# Changes to a minibinder against a Roadblock/LAMTOR2 domain-containing protein

The target is a Roadblock/LAMTOR2 domain-containing protein from unclassified Euryarchaeota.

Target sequence: MPLERMLRQLRDTCGAQAAAVVSRDGLVIAGDMPENISRETFAIMCATILGAGMTAATELRVSAPSHIVLATKETRIHIFEAGPRALIVLVAPPSRDDAEIRNALKPIMEEIRREIG

Starting binder sequence: DNAVENFIEGAIEEAEEIAEEYPDDPKVQHNASITIGLLKAHHNLVVQAKRIARESGGDGAPIENAREAEYYSKRRAKANMRLLRRAVREAQ

Backbone model:
Amino acid sequence: MPLERMLRQLRDTCGAQAAAVVSRDGLVIAGDMPENISRETFAIMCATILGAGMTAATELRVSAPSHIVLATKETRIHIFEAGPRALIVLVAPPSRDDAEIRNALKPIMEEIRREIG
Amino acid sequence: DNAVENFIEGAIEEAEEIAEEYPDDPKVQHNASITIGLLKAHHNLVVQAKRIARESGGDGAPIENAREAEYYSKRRAKANMRLLRRAVREAQ
């Protein structure tokens, strides 16, 4: 199943505003970003946040984060580490349970591992 | 060596010059402002990752994180500048 279809299904399942696979370079590989901003710039922002989280974890001598959440009143911006070269960005309502999101991500994570590494 | 930091510093100078050259173009101003902010974040990430690696006494994980920080920060900085230059071309 192609990544674009899987991301559309994830977006529908989670009621998400946006769902995308982004390289750690900040390039959108598949999916959609929020429509009121530059998708390329937002992708770079999300990749930068993951890099900063990895560096902060290194300072604390703990494992790199697999999941970062930016929690606002209106939305949650989820950033999931997706192998050594990619991340998943999901912009979803605050009401969504993290366990539901994590389960919905499993087939996408496996497809990324197969195709991207 | 500080090649990546110097590259990002040069990119910040270019973005600041673009902002000065187009003072009345709101799209260029917006793109330049975002670009400068991200470039400064990329620069600080590299600086801090390398400091942590130096202070680690040779641990592999901090050294690898610093190498990744340099590699990806340079690529993200290049992507930022490509987007800003595109906005400038569209203003002409």
């Amino acid at each position: 199943m192609p990544l674009e279809r899987m991301l559309r299904q994830l977006r529908d399942t989670c009621g998400a505003q946006a769902a995308a696979v982004v390289s750690r370079d900040g390039l959108v590989i598949a999916g959609d970003m929020p429509e009121n901003i530059s998708r390329e710039t937002f992708a770079i922002m999300c990749a930068t946040i993951l890099g900063a989280g990895m560096t902060a974890a290194t300072e604390l001598r703990v494992s790199a984060p697999s999941h970062i959440v930016l929690a606002t009143k209106e939305t949650r911006i989820h950033i999931f580490e997706a192998g050594p070269r990619a991340l998943i960005v999901l912009v979803a309502p605050p009401s969504r349970d993290d366990a539901e999101i994590r389960n919905a991500l499993k087939p996408i994570m496996e497809e990324i591992r197969r195709e991207i590494g | 060596d500080n090649a990546v930091e110097n590259f990002i510093e040069g990119a910040i100078e270019e973005a600041e010059e673009i902002a000065e050259e187009y003072p009345d173009d709101p799209k260029v101003q917006h793109n330049a402002s975002i670009t400068i902010g991200l470039l400064k974040a990329h620069h600080n990430l590299v600086v801090q990752a390398k400091r942590i690696a130096r202070e680690s006494g040779g641990d592999g994980a901090p050294i690898e994180n610093a190498r990744e920080a340099e590699y990806y920060s340079k690529r993200r900085a290049k992507a930022n500048m490509r987007l800003l230059r595109r906005a400038v071309r569209e203003a002409q």

All structures and outcomes here are computed rather than measured, so real binding may differ.

1. Q: Which tag fits the binder's R76S mutant against the reference (the best design so far, initially the starting one): better, worse or tie?

A: Predicted far worse. In helix 3, R76 hydrogen-bonds to the target's R24 backbone and T48 and lies against its D25, I44 and A47. Serine is probably too short to span these residues, and the mutant cannot be placed reliably on the target.

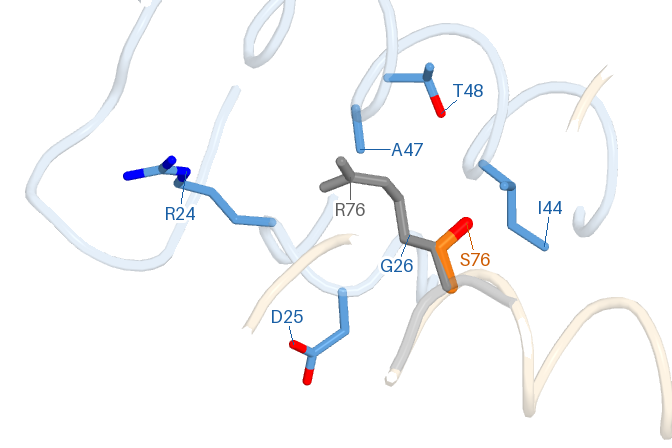
R76S is overlaid on the reference pose, with the old side chain gray, the new one orange and target residues, including R24, D25 and T48, blue. Throughout, dashed lines are the polar contacts of just the one model drawn; only those that persist from model to model count as bonds in the text.

2. Q: Is R75N an upgrade?

A: No, a large predicted downgrade. R75, in helix 3, forms a salt bridge with target D25, and the mutant has no dependable binding position. Losing that charge pair is a plausible cause in this design.

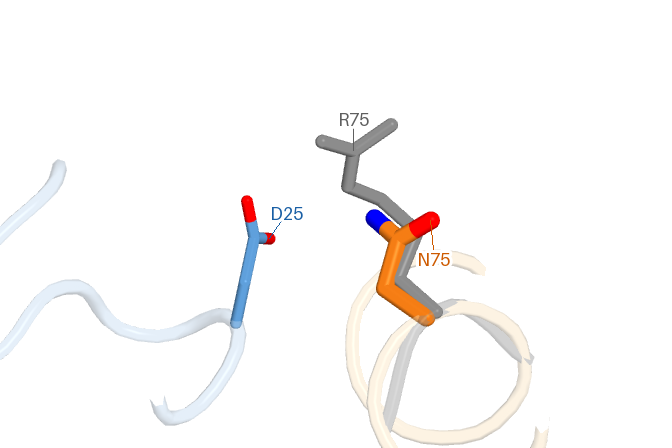
R75N is overlaid on the reference pose beside target D25.

3. Q: Do D1S, N31Q, T35V and L45Q together leave the target bound more firmly than the reference does?

A: No, much less firmly, by prediction. Of the four original residues, only L45 in helix 2 makes steady contact, against target G51 and T55. That makes L45Q a suspect, but the mutant's placement is uncertain and no change is isolated.

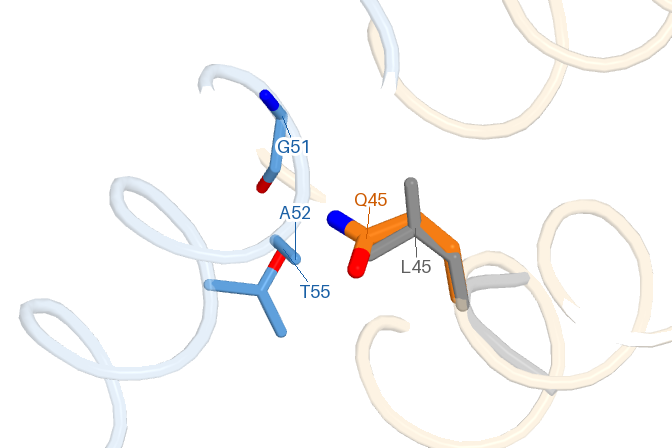
L45Q is overlaid on the reference pose near target G51, A52 and T55.

4. Q: Is the mutant with H42N and N80A predicted to be the better binder?

A: Yes, predicted far better, and it becomes the reference. In helix 2, H42 rests against target T48, whereas N42 hydrogen-bonds to it. In helix 3, the smaller A80 only grazes target I44, which N80 lay against. Binder L38 now reaches I44, and binder L45 reaches target A52. Smaller side chains may let the helices settle closer, though neither change can take the credit alone.

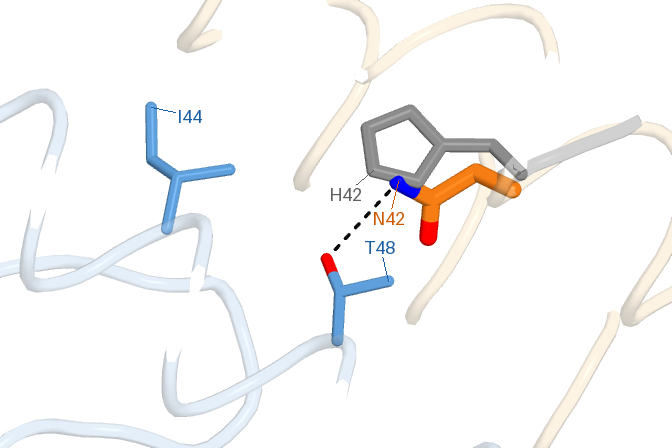
H42N is shown with target I44 and T48.

5. Q: Better, worse or tie: which describes L45N?

A: Predicted better, so N45 carries forward. Leucine's contacts with target G51 and A52 give way to a hydrogen bond with target T55, whose hydroxyl seems to suit a short amide. The gain comes although binder E68 loses its salt bridge to target R24 and binder R76 loses contact with target I44.

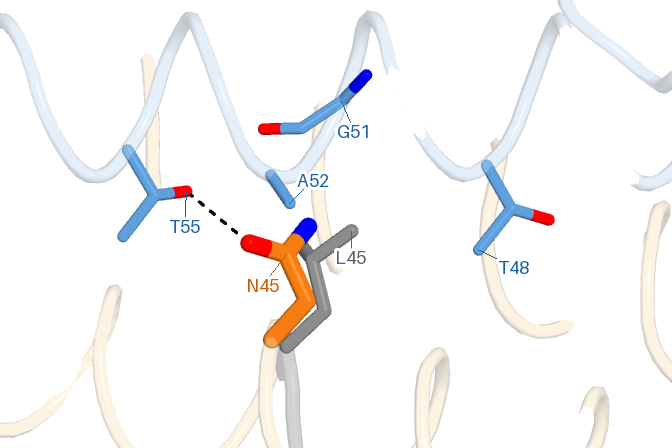
L45N is shown with target T48, G51, A52 and T55.

6. Q: Is Y72E an upgrade?

A: No, a steep predicted downgrade. Y72, in helix 3, lies against target R24 and D25, while glutamate keeps only R24. It probably suffers from both losing the broad ring and bringing negative charge near D25, even though binder R76 regains target I44.

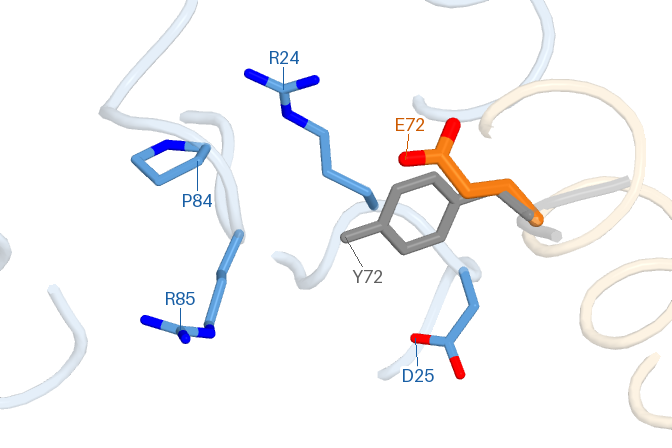
Y72E is shown with target R24, D25, P84 and R85.

7. Q: Would N42D hold the target more firmly than the reference?

A: No, the expected hold is weaker. Aspartate keeps the hydrogen bond to target T48, and binder E68 and R76 recover contacts, so the contacts do not explain the loss. Partly burying a charge may be the cost.

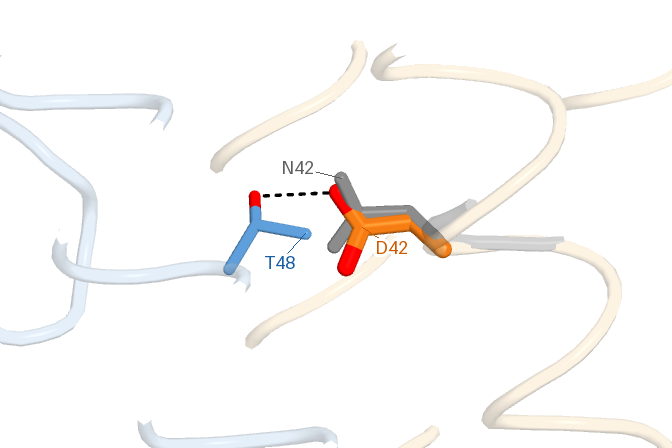
N42D is shown beside target T48.

8. Q: Is the mutant combining L38I, I52M, A79V and L83F predicted to bind better?

A: No, predicted worse. In helix 2, I38 keeps target I44 and M45, and M52 adds target T55. In helix 3, V79 adds target L27 and F83 adds target I44. Binder I34, however, loses target M45. Wider hydrophobic contact does not help here, and the responsible change is unknown.

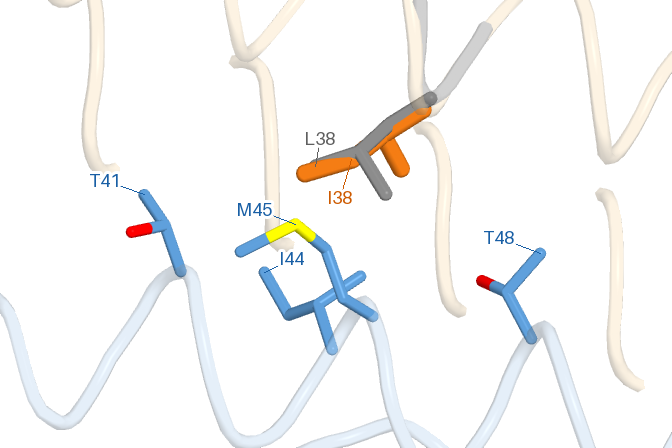
L38I is shown with target T41, I44, M45 and T48.

9. Q: Does N42A with Y72R rate as better, worse or a tie?

A: Worse, by prediction. A42 gives up the hydrogen bond to target T48. R72 stays against target R24, forms a salt bridge with D25 and hydrogen-bonds to the target's P84 backbone. The loss at 42 may outweigh these bonds, but the two changes cannot be separated.

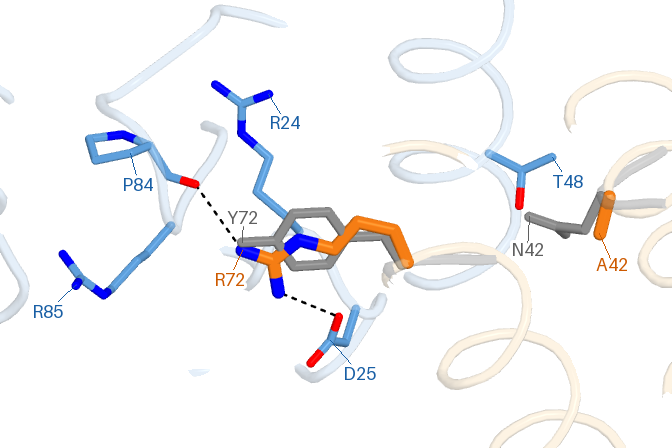
Y72R and N42A are shown with target R24, D25, T48 and P84.

10. Q: Do E68S, R75A, R76K and L83N add up to an upgrade?

A: No, a large predicted downgrade. All lie in helix 3. S68 has no steady contact, A75 cannot pair charges with target D25, and K76 bonds to the backbone of target A47 instead of R24. N83 only brushes target E40, which also loses its salt bridge to binder R86. Several of these losses may contribute.

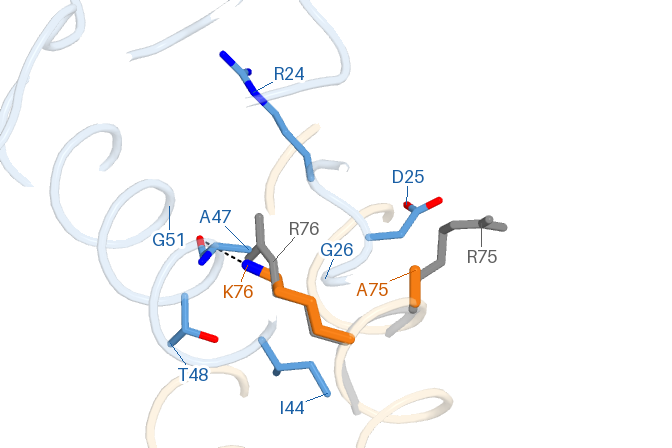
R76K and R75A are shown with target R24, D25, I44 and A47.

11. Q: Is the target held more firmly after N45R, R75N, A79L and L83N?

A: No, far less firmly in the prediction. R45 keeps a bond to target T55 and adds one to the target's G51 backbone, while L79 spreads onto the target loop at D25, G26 and L27. However, N75 trades the D25 salt bridge for a hydrogen bond, and N83 hardly meets target E40. Binder I34 loses target T41, and binder N65 loses its bond to T55. The bulkier residues may disturb the fit.

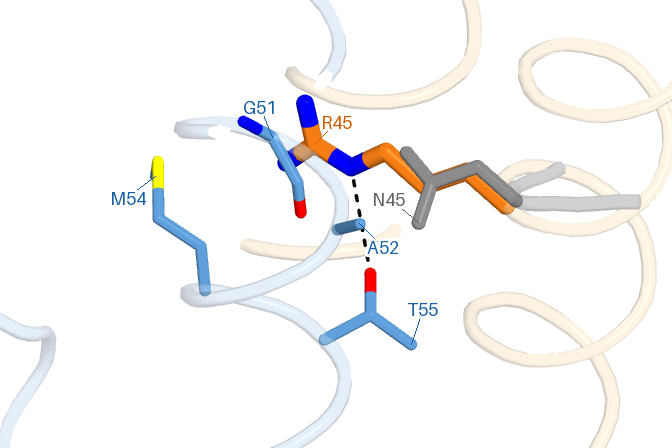
N45R is shown with target G51, A52, M54 and T55.

12. Q: Is N45A predicted to give the better binder?

A: No, predicted far worse. Alanine scarcely reaches target T55 and cannot replace asparagine's hydrogen bond, which suggests that bond matters. Binder E68 regains its salt bridge to target R24, but binder R76 now brings its positive charge close to that same arginine.

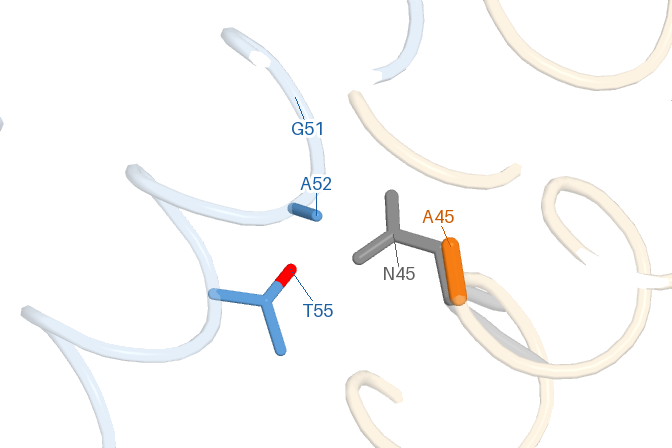
N45A is shown with target G51, A52 and T55.

13. Q: Which tag suits N31Q: better, worse or tie?

A: Predicted better, and this mutant becomes the reference. N31, in helix 2, has no steady target contact, while the longer glutamine just grazes target T41. The salt bridge from binder E68 to target R24 returns, but it also does in mutants 7 and 12, so the contacts explain little.

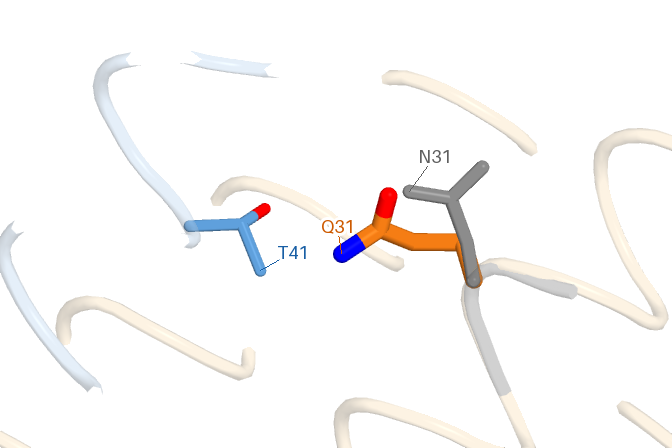
N31Q is shown beside target T41.

14. Q: Is N45M with R76D an upgrade?

A: No, a severe predicted downgrade, with no trustworthy placement on the target. Methionine cannot reproduce N45's bond to target T55, and aspartate puts negative charge where R76 lay against target D25. Either could be responsible.

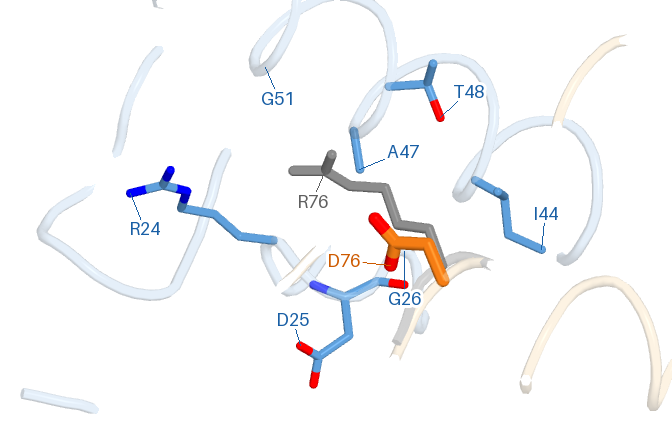
R76D is overlaid on the reference pose near target R24, D25, A47 and T48.

15. Q: With Q31 in the binder, does Y72E leave the target bound more firmly?

A: No, modelled binding is again much weaker. Here Y72 lies against target R24 and D25 and also hydrogen-bonds to the target's P84 backbone. Glutamate retains only R24, and binder E68 loses its salt bridge. An acid again seems ill suited near D25.

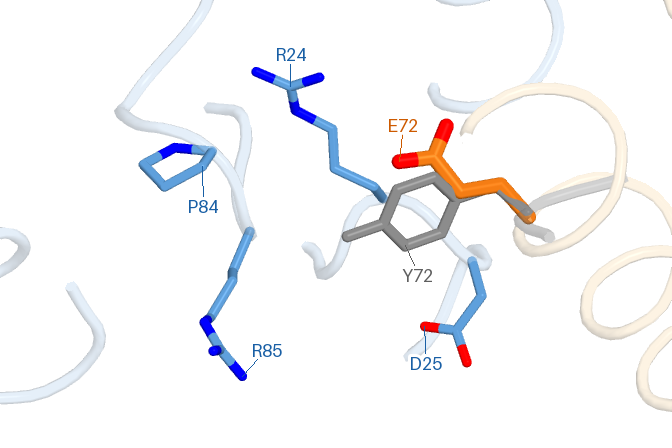
Y72E is shown among target R24, D25, P84 and R85.

16. Q: Is the R76Q mutant predicted to be the better binder?

A: No, predicted far worse. Glutamine keeps the bond to the target's R24 backbone, touches its D25 and A47 and bonds to its T48, though binder E68 loses its salt bridge. Such similar contacts suggest that arginine's charge or length matters too.

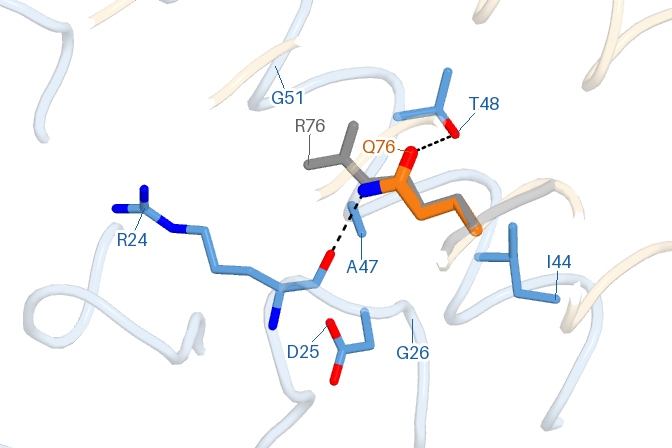
R76Q is shown with target R24, D25, A47 and T48.

17. Q: Are A11L, Q29A, N65H and R75N together better, worse or a tie?

A: Predicted better, and all four carry forward. Positions 11 (helix 1) and 29 (helix 2) make no steady target contact before or after. In helix 3, H65 keeps asparagine's bond to target T55 and contact with T58, and also lies against target M54 and T55. N75 hydrogen-bonds to target D25 in place of the salt bridge. The histidine ring may offset a change that is very costly in mutant 2, but no mutant isolates it.

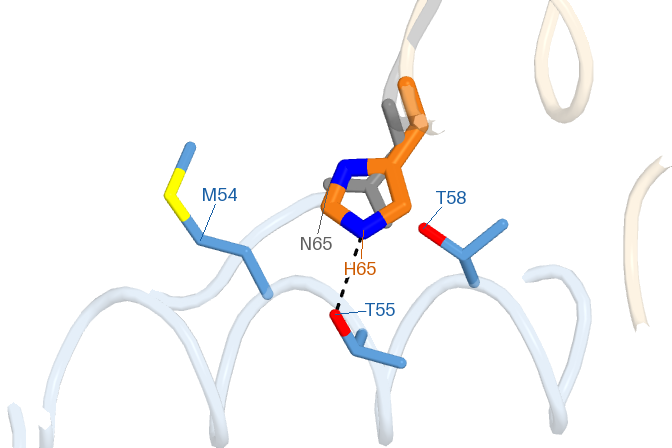
N65H is shown with target M54, T55 and T58.

Mutant 17 is the best design overall and is predicted to bind far better than the start. It carries A11L, Q29A, N31Q, H42N, L45N, N65H, R75N and N80A.

Final sequence: DNAVENFIEGLIEEAEEIAEEYPDDPKVAHQASITIGLLKANHNNVVQAKRIARESGGDGAPIEHAREAEYYSKNRAKAAMRLLRRAVREAQ

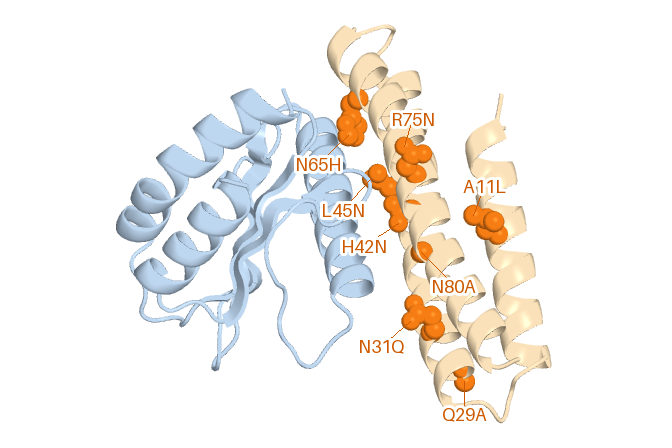
The final complex shows the target in pale blue and the binder in pale orange, with side chains that differ from the start as orange spheres.

Against this target, the predictions favor short, neutral amides at binder positions 42 and 45, bonding to target T48 and T55. They also favor arginine at 76 and tyrosine at 72, against the target's R24 and D25 loop, and glutamine at 31 near target T41. Histidine at 65, asparagine at 75 and alanine at 80 are supported only in combination with other changes. Around these, binder I34, L38, A79 and L83 cover the target helix from E40 to M45, I52 and P62 meet target T58, and binder R51, E68 and R86 pair with target E59, R24 and E40.

The predictions disfavor acids at binder positions 42 and 72, alanine at 45 and every tested replacement of R76. Adding hydrophobic bulk at several positions at once also fares poorly, even when it brings more contacts.